# Shaping a minibinder against a Providencia BIG2 domain-containing protein

The target is a BIG2 domain-containing protein from Providencia, and the sequence here may be just one domain of it. The site is a patch of β-strands and an adjoining loop, where nonpolar side chains lie among polar ones and exposed backbone.

Target sequence: MPVSELTIDKPIATGVVGEVILLNLTLTPANASNQNATWKSSDTAKATVNTAGKVTLKAAGKVTITATVDDVTVNSVITINEKANNG

Starting minibinder, a helical chain of 91 residues: SLKEREKKHRKQILTILESLPEFPDKQFKSAINSLMRELRKFRARPDVSPKIRRALTAIITELAIIRQKKNPRKAFKKFLKKIRKEFKKNN

The binder approaches with its first two helices and the loop between them. Helix 1 lies across target I12, T14, K62, V77 and T79, the loop puts binder F23 between target P11 and V77, and helix 2 runs along the target from D9 to T14.

Each candidate is compared with the baseline, the best design up to that point. All the structures and binding effects are computed estimates, and it would take experiments to confirm them.

## The contact face and the third helix

The first mutation is E to L at position 22, and it is classified as strongly enhancing predicted affinity. In helix 1, E22 rests on target V77 and forms a salt bridge with target K62. Leucine keeps the V77 contact and gives up the bridge, while K62 finds new hydrogen bonds with binder S19 and the backbone of binder T15. A nonpolar neighbour probably suits the valine better, and the lysine is still satisfied. This becomes the baseline.

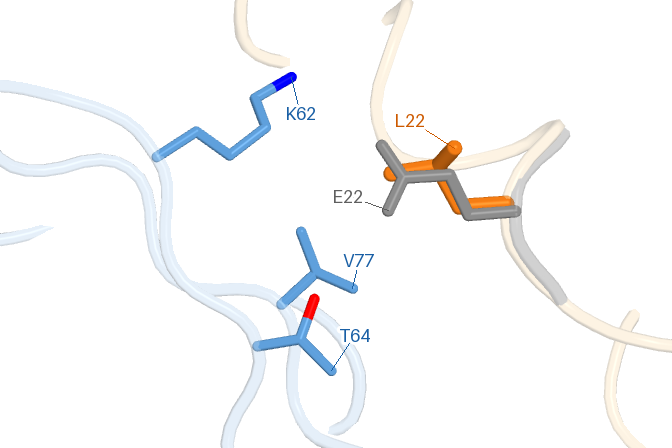
E to L at position 22, with the old side chain gray, the new one orange, and target K62, T64 and V77 blue. These views use one predicted model apiece and draw its polar contacts as dashes; the description keeps to bonds found in a majority of the models.

The next candidate combines S to A at position 19, F to A at position 23 and L to Y at position 35. Set against the baseline, its computed binding is far inferior. All three original residues touch target I12, and S19 and F23 also reach target V77. The variant cannot be placed reliably on the target. Removing packing in two places and adding bulk in another could spoil the fit, but no single mutation can be blamed.

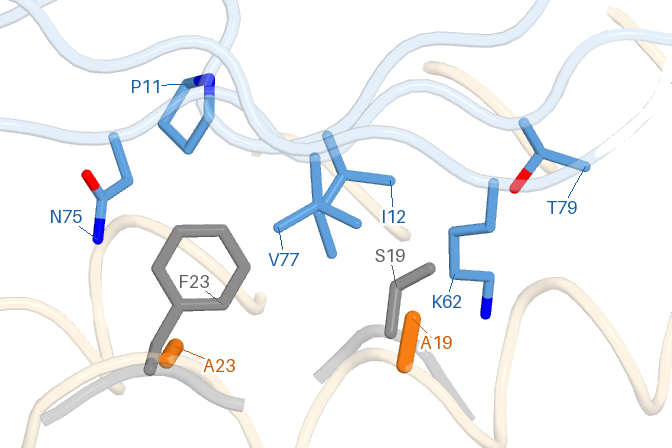
S to A at position 19 and F to A at position 23, laid onto the baseline pose beside target P11, I12, K62, N75, V77 and T79.

For R to K at position 53, the modelled interaction is essentially unaffected. This position in helix 3 makes no lasting contact with the target as either residue, and the charge is conserved. The baseline keeps R53.

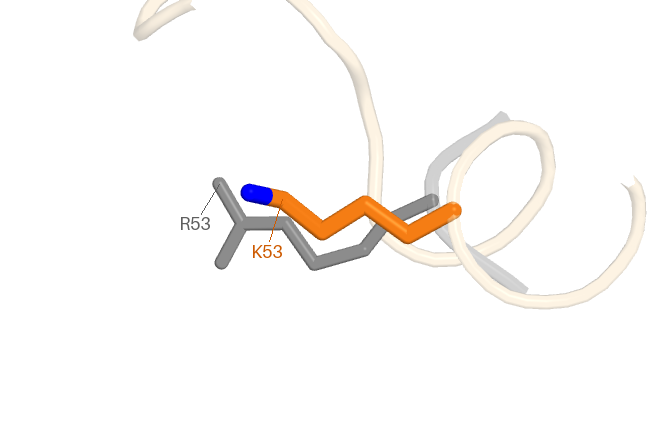
R to K at position 53, with no target residue near enough to draw.

With F to A at position 23, S to R at position 34 and E to N at position 38 in place, predicted binding falls sharply. In the baseline, F23 covers target P11, I12, N75 and V77. On helix 2, S34 hydrogen bonds to the backbone of target I12, and E38 to both the backbone and side chain of target T14. No trustworthy pose emerges for the variant. Alanine at 23 is common to both rejected triples, which makes it a suspect, though it is never tested alone.

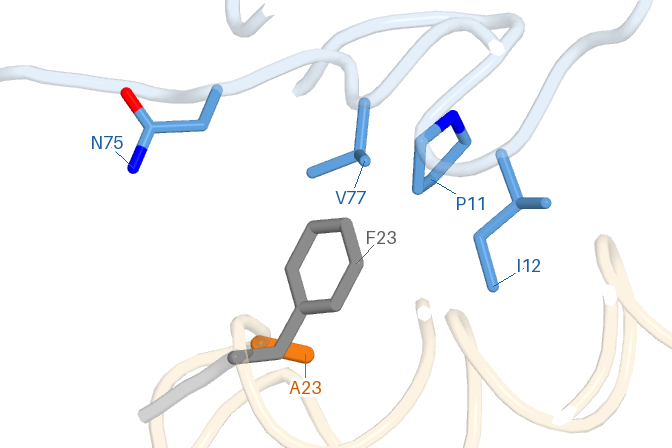
F to A at position 23, superimposed on the baseline pose with target P11, I12, N75 and V77.

## The helices on either side of target I12

Changing L to M at position 20 is classed as strongly reducing computed affinity. Both side chains only graze target I12 from helix 1, so the contacts do not explain the loss. Leucine may help brace the binder's own helices in a way that flexible methionine cannot.

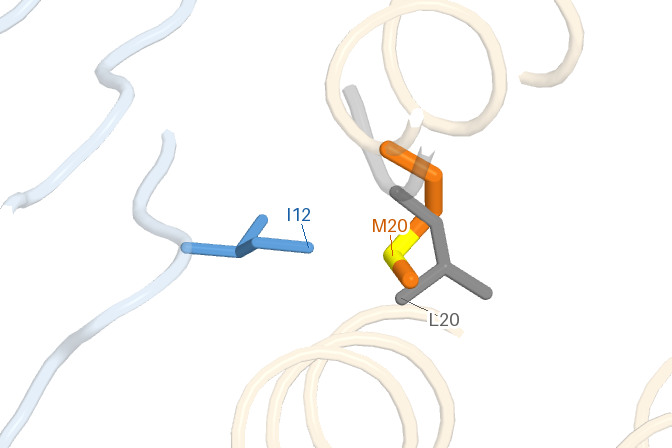
L to M at position 20, next to target I12.

The variant with L to E at position 35 is far inferior to the baseline in predicted binding. L35 reaches from helix 2 to lie against target I12, whereas the glutamate variant has no dependable pose. Pressing a carboxylate against a hydrocarbon side chain would cost it water with no bond in return, a likely reason to keep the leucine.

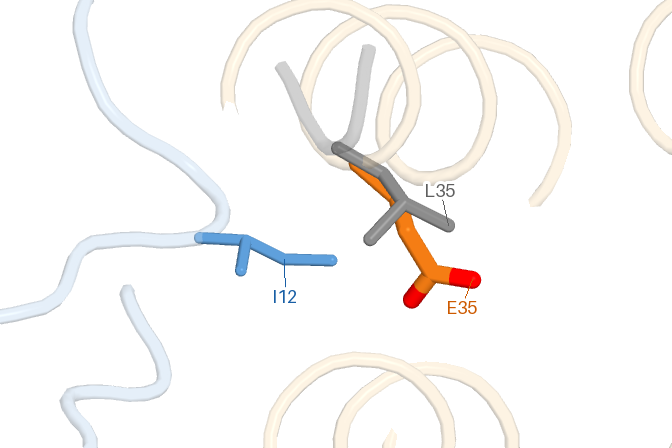
L to E at position 35, with target I12.

With S to Q at position 19, the modelled interaction suffers badly. S19 fits against target I12 and V77 while hydrogen bonding to target K62. Glutamine can also form hydrogen bonds, but no convincing complex is found for it. The longer side chain is probably too large for this spot, and serine stays.

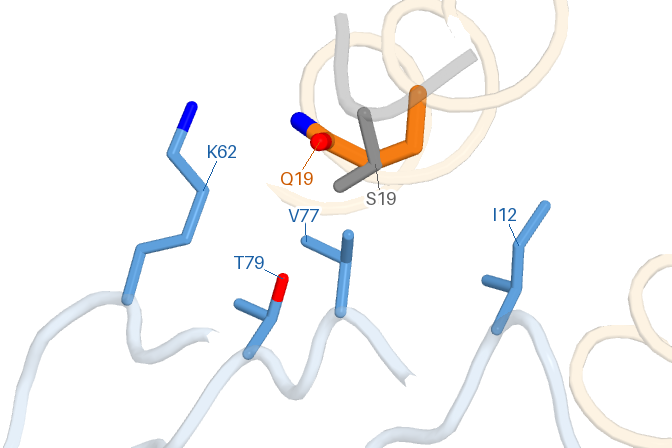
S to Q at position 19, among target I12, K62, V77 and T79.

## Around the first and second helices

With M to K at position 36 in place, expected binding stays level. Neither residue holds a contact with the target, so helix 2 accepts a charge here, right beside the sensitive L35. The mutation is not carried forward.

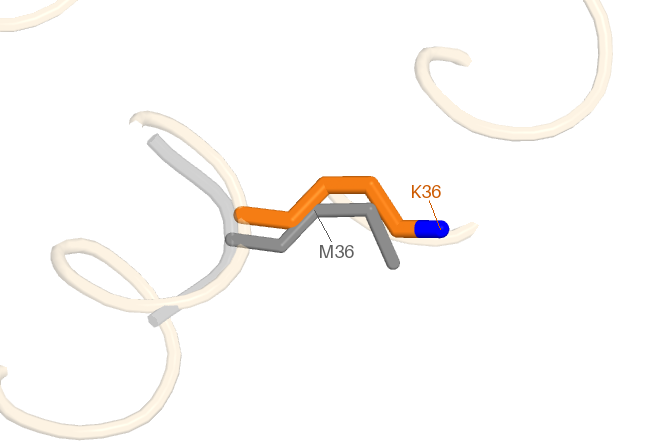
M to K at position 36, with no target residue within drawing range.

The mutation N to D at position 33 is classified as neutral for predicted affinity. Neither the amide nor the acid steadily engages the target from helix 2. A hydrogen bond appears between binder K26 and the backbone of target T73, but it brings no evident gain, and the baseline is unchanged.

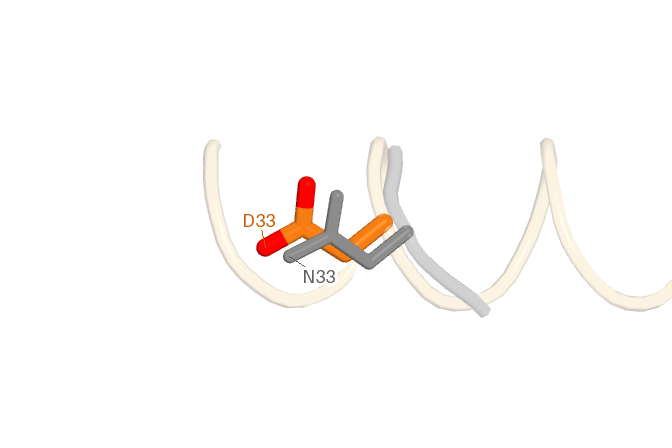
N to D at position 33, with no target residue close enough to show.

Compared with the baseline, the variant with P to V at position 21 has inferior computed binding. Neither residue makes a persistent target contact, so the interface offers no explanation. Proline restricts the backbone and may help shape the end of helix 1 as it leads into the loop.

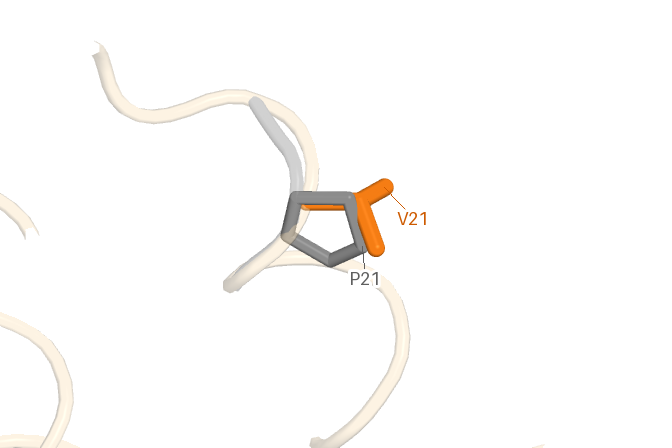
P to V at position 21, with the target too distant to be drawn.

For L to I at position 35, the predicted interaction suffers severely. Leucine sits against target I12, but the isoleucine variant gives no reliable pose, despite the same size and similar hydrophobicity. Isoleucine branches closer to the backbone and is less at home in a helix. Together with the glutamate result and the tyrosine-containing triple, this suggests that the position needs leucine's shape as well as its nonpolar character.

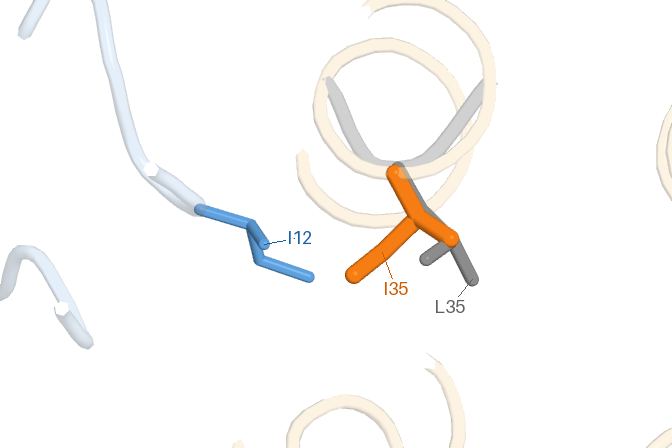
L to I at position 35, laid onto the baseline pose beside target I12.

With A to T at position 31 in place, modelled binding falls steeply. The alanine on helix 2 only brushes target P11 and I12. Threonine presses against both, and binder T15 gains a contact with target T79, but binder S34 loses its packing against I12. The added bulk may prop the helix out of position, so a closer contact need not be a better one.

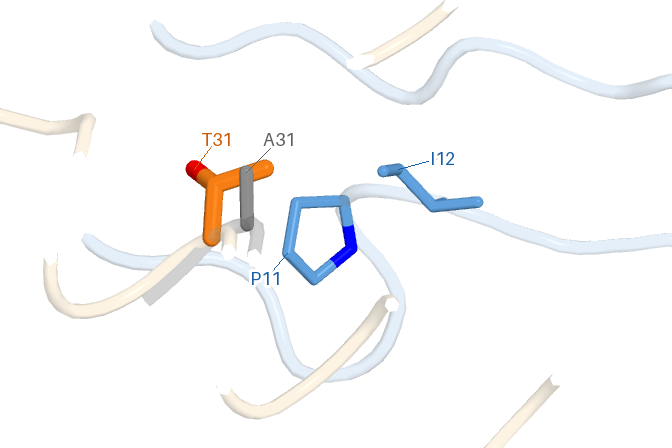
A to T at position 31, facing target P11 and I12.

The mutation T to A at position 15 is classed as neutral for computed affinity. This helix 1 residue bonds to target K62 through its backbone, which alanine can do equally well. Binder L20 also settles against target I12, without clear benefit. The baseline still carries only the leucine at 22 as a change from the start.

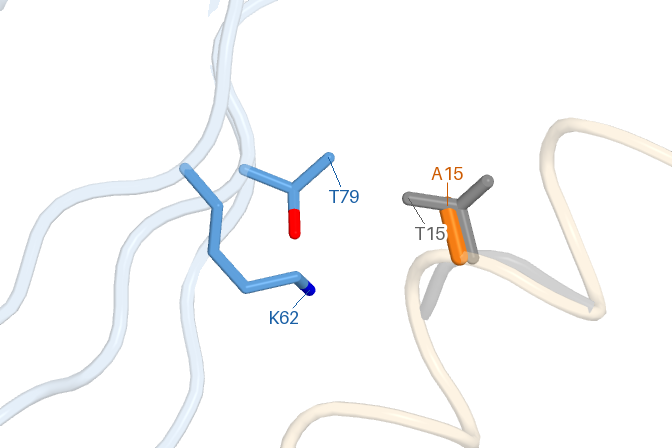
T to A at position 15, near target K62 and T79.

## The loop and the flanks of the site

The variant with F to I at position 23 is superior to the baseline in predicted binding. Isoleucine keeps the loop's contacts with target P11, I12 and V77 and lets go of N75. Elsewhere, binder S19 gains a hydrogen bond to target T79, binder L20 meets target I12, and binder A31 meets target P11. A smaller aliphatic side chain seems to let both helices sit closer while still covering the nonpolar patch. This becomes the baseline.

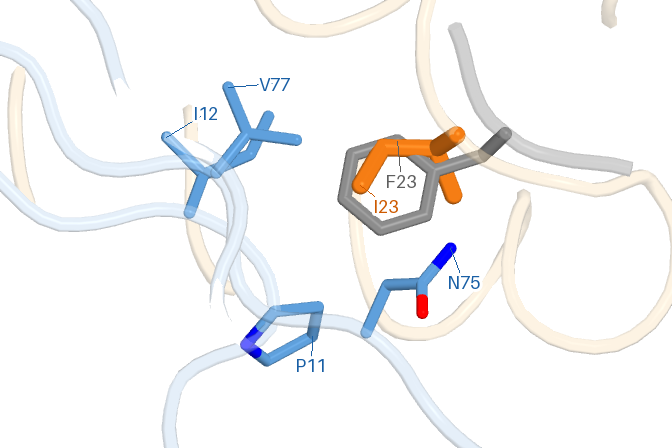
F to I at position 23, with target P11, I12, N75 and V77.

With E to Y at position 38, the computed interaction suffers. Glutamate lies along target I12, A13 and T14 and hydrogen bonds to the side chain and backbone of T14. Tyrosine keeps only the packing against T14. Binder I16 gains a contact with target I12, but binder I23 loses target P11 and binder S34 no longer packs against target I12. The ring is apparently a poor substitute for a carboxylate at this polar edge, and E38 stays.

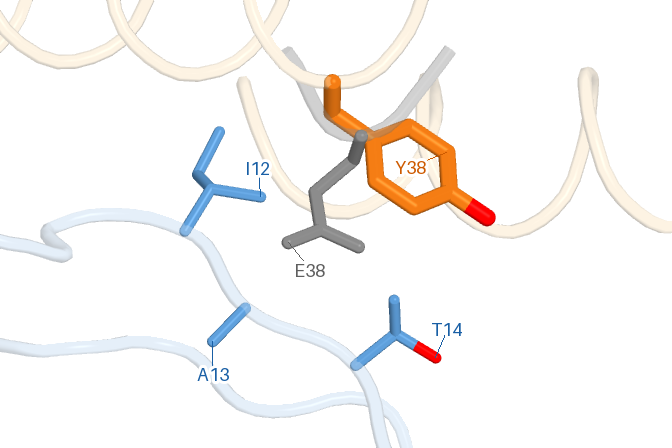
E to Y at position 38, alongside target I12, A13 and T14.

With L to V at position 22, K to G at position 26 and Q to R at position 27 in place, predicted binding falls a long way. In the baseline, L22 touches target V77, K26 bonds to the backbone of target T73, and Q27 lies on target V74 and N75 while bonding to the N75 backbone. The variant's placement is too uncertain to interpret. Valine's shorter reach, glycine's loosening of helix 2 and the loss of the glutamine amide could each contribute.

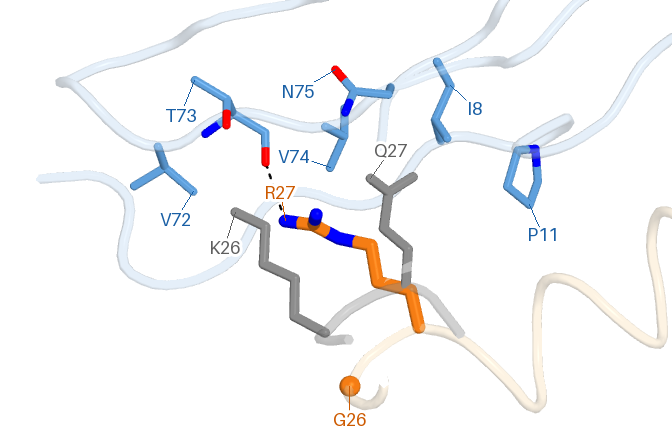
Q to R at position 27 and K to G at position 26, with target I8, P11, V72, T73, V74 and N75.

A candidate combining I to L at position 23, N to D at position 33 and R to Y at position 37 is classified as enhancing predicted affinity. L23 keeps target P11, I12 and V77 and recovers N75. D33 has no steady target contact, and neither does Y37, which gives up arginine's bond to the backbone of target D9. Binder A31 also loses target P11, and binder E38 loses its bond to the target T14 backbone. Leucine's fit is a plausible source of the gain, since D33 was neutral in an earlier baseline, but the effects cannot be separated. All three mutations are carried forward.

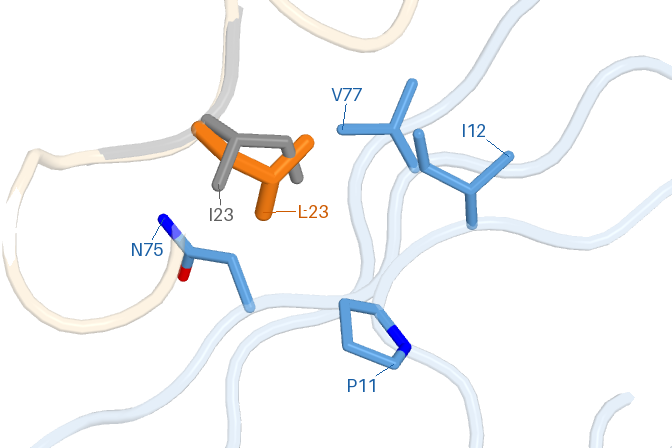
I to L at position 23, against target P11, I12, N75 and V77.

## The interface as a whole

That candidate is the best overall, differing from the start by L22, L23, D33 and Y37. Its predicted binding is far better than the starting design's, and its interface is modelled with confidence.

Final sequence: SLKEREKKHRKQILTILESLPLLPDKQFKSAIDSLMYELRKFRARPDVSPKIRRALTAIITELAIIRQKKNPRKAFKKFLKKIRKEFKKNN

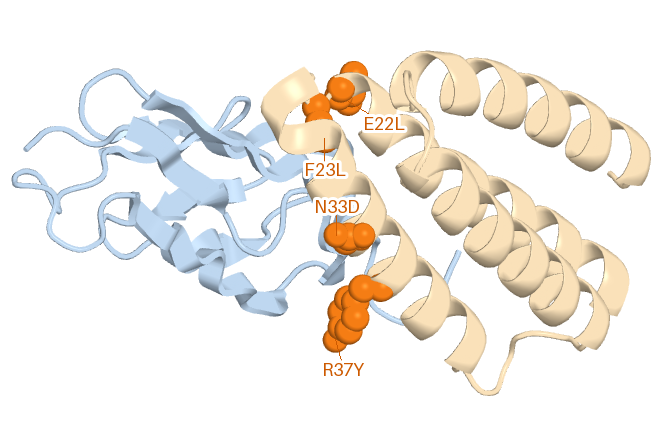
The whole final complex, with the target pale blue, the binder pale orange, and side chains that differ from the start as orange spheres.

The predictions favor a binder that covers target P11, I12 and V77 with medium-sized aliphatic side chains: leucine at binder position 22, leucine or isoleucine at 23, and the original leucines at 20 and 35, although L35 is no longer a steady contact in the final model. They favor small residues where the helices come close to the target, namely binder S19, A31 and S34. Around that centre, hydrogen bonds link binder S19 to target K62 and T79, binder E38 to target T14, and binder K26, Q27 and S34 to the target backbone.

Binder positions 15, 33, 36 and 53 tolerate the substitutions tried. The predictions argue against added bulk at 19 or 31, a charge or altered branching at 35, methionine at 20, tyrosine at 38 and probably alanine at 23. They also favor keeping P21, even though it makes no steady contact with the target.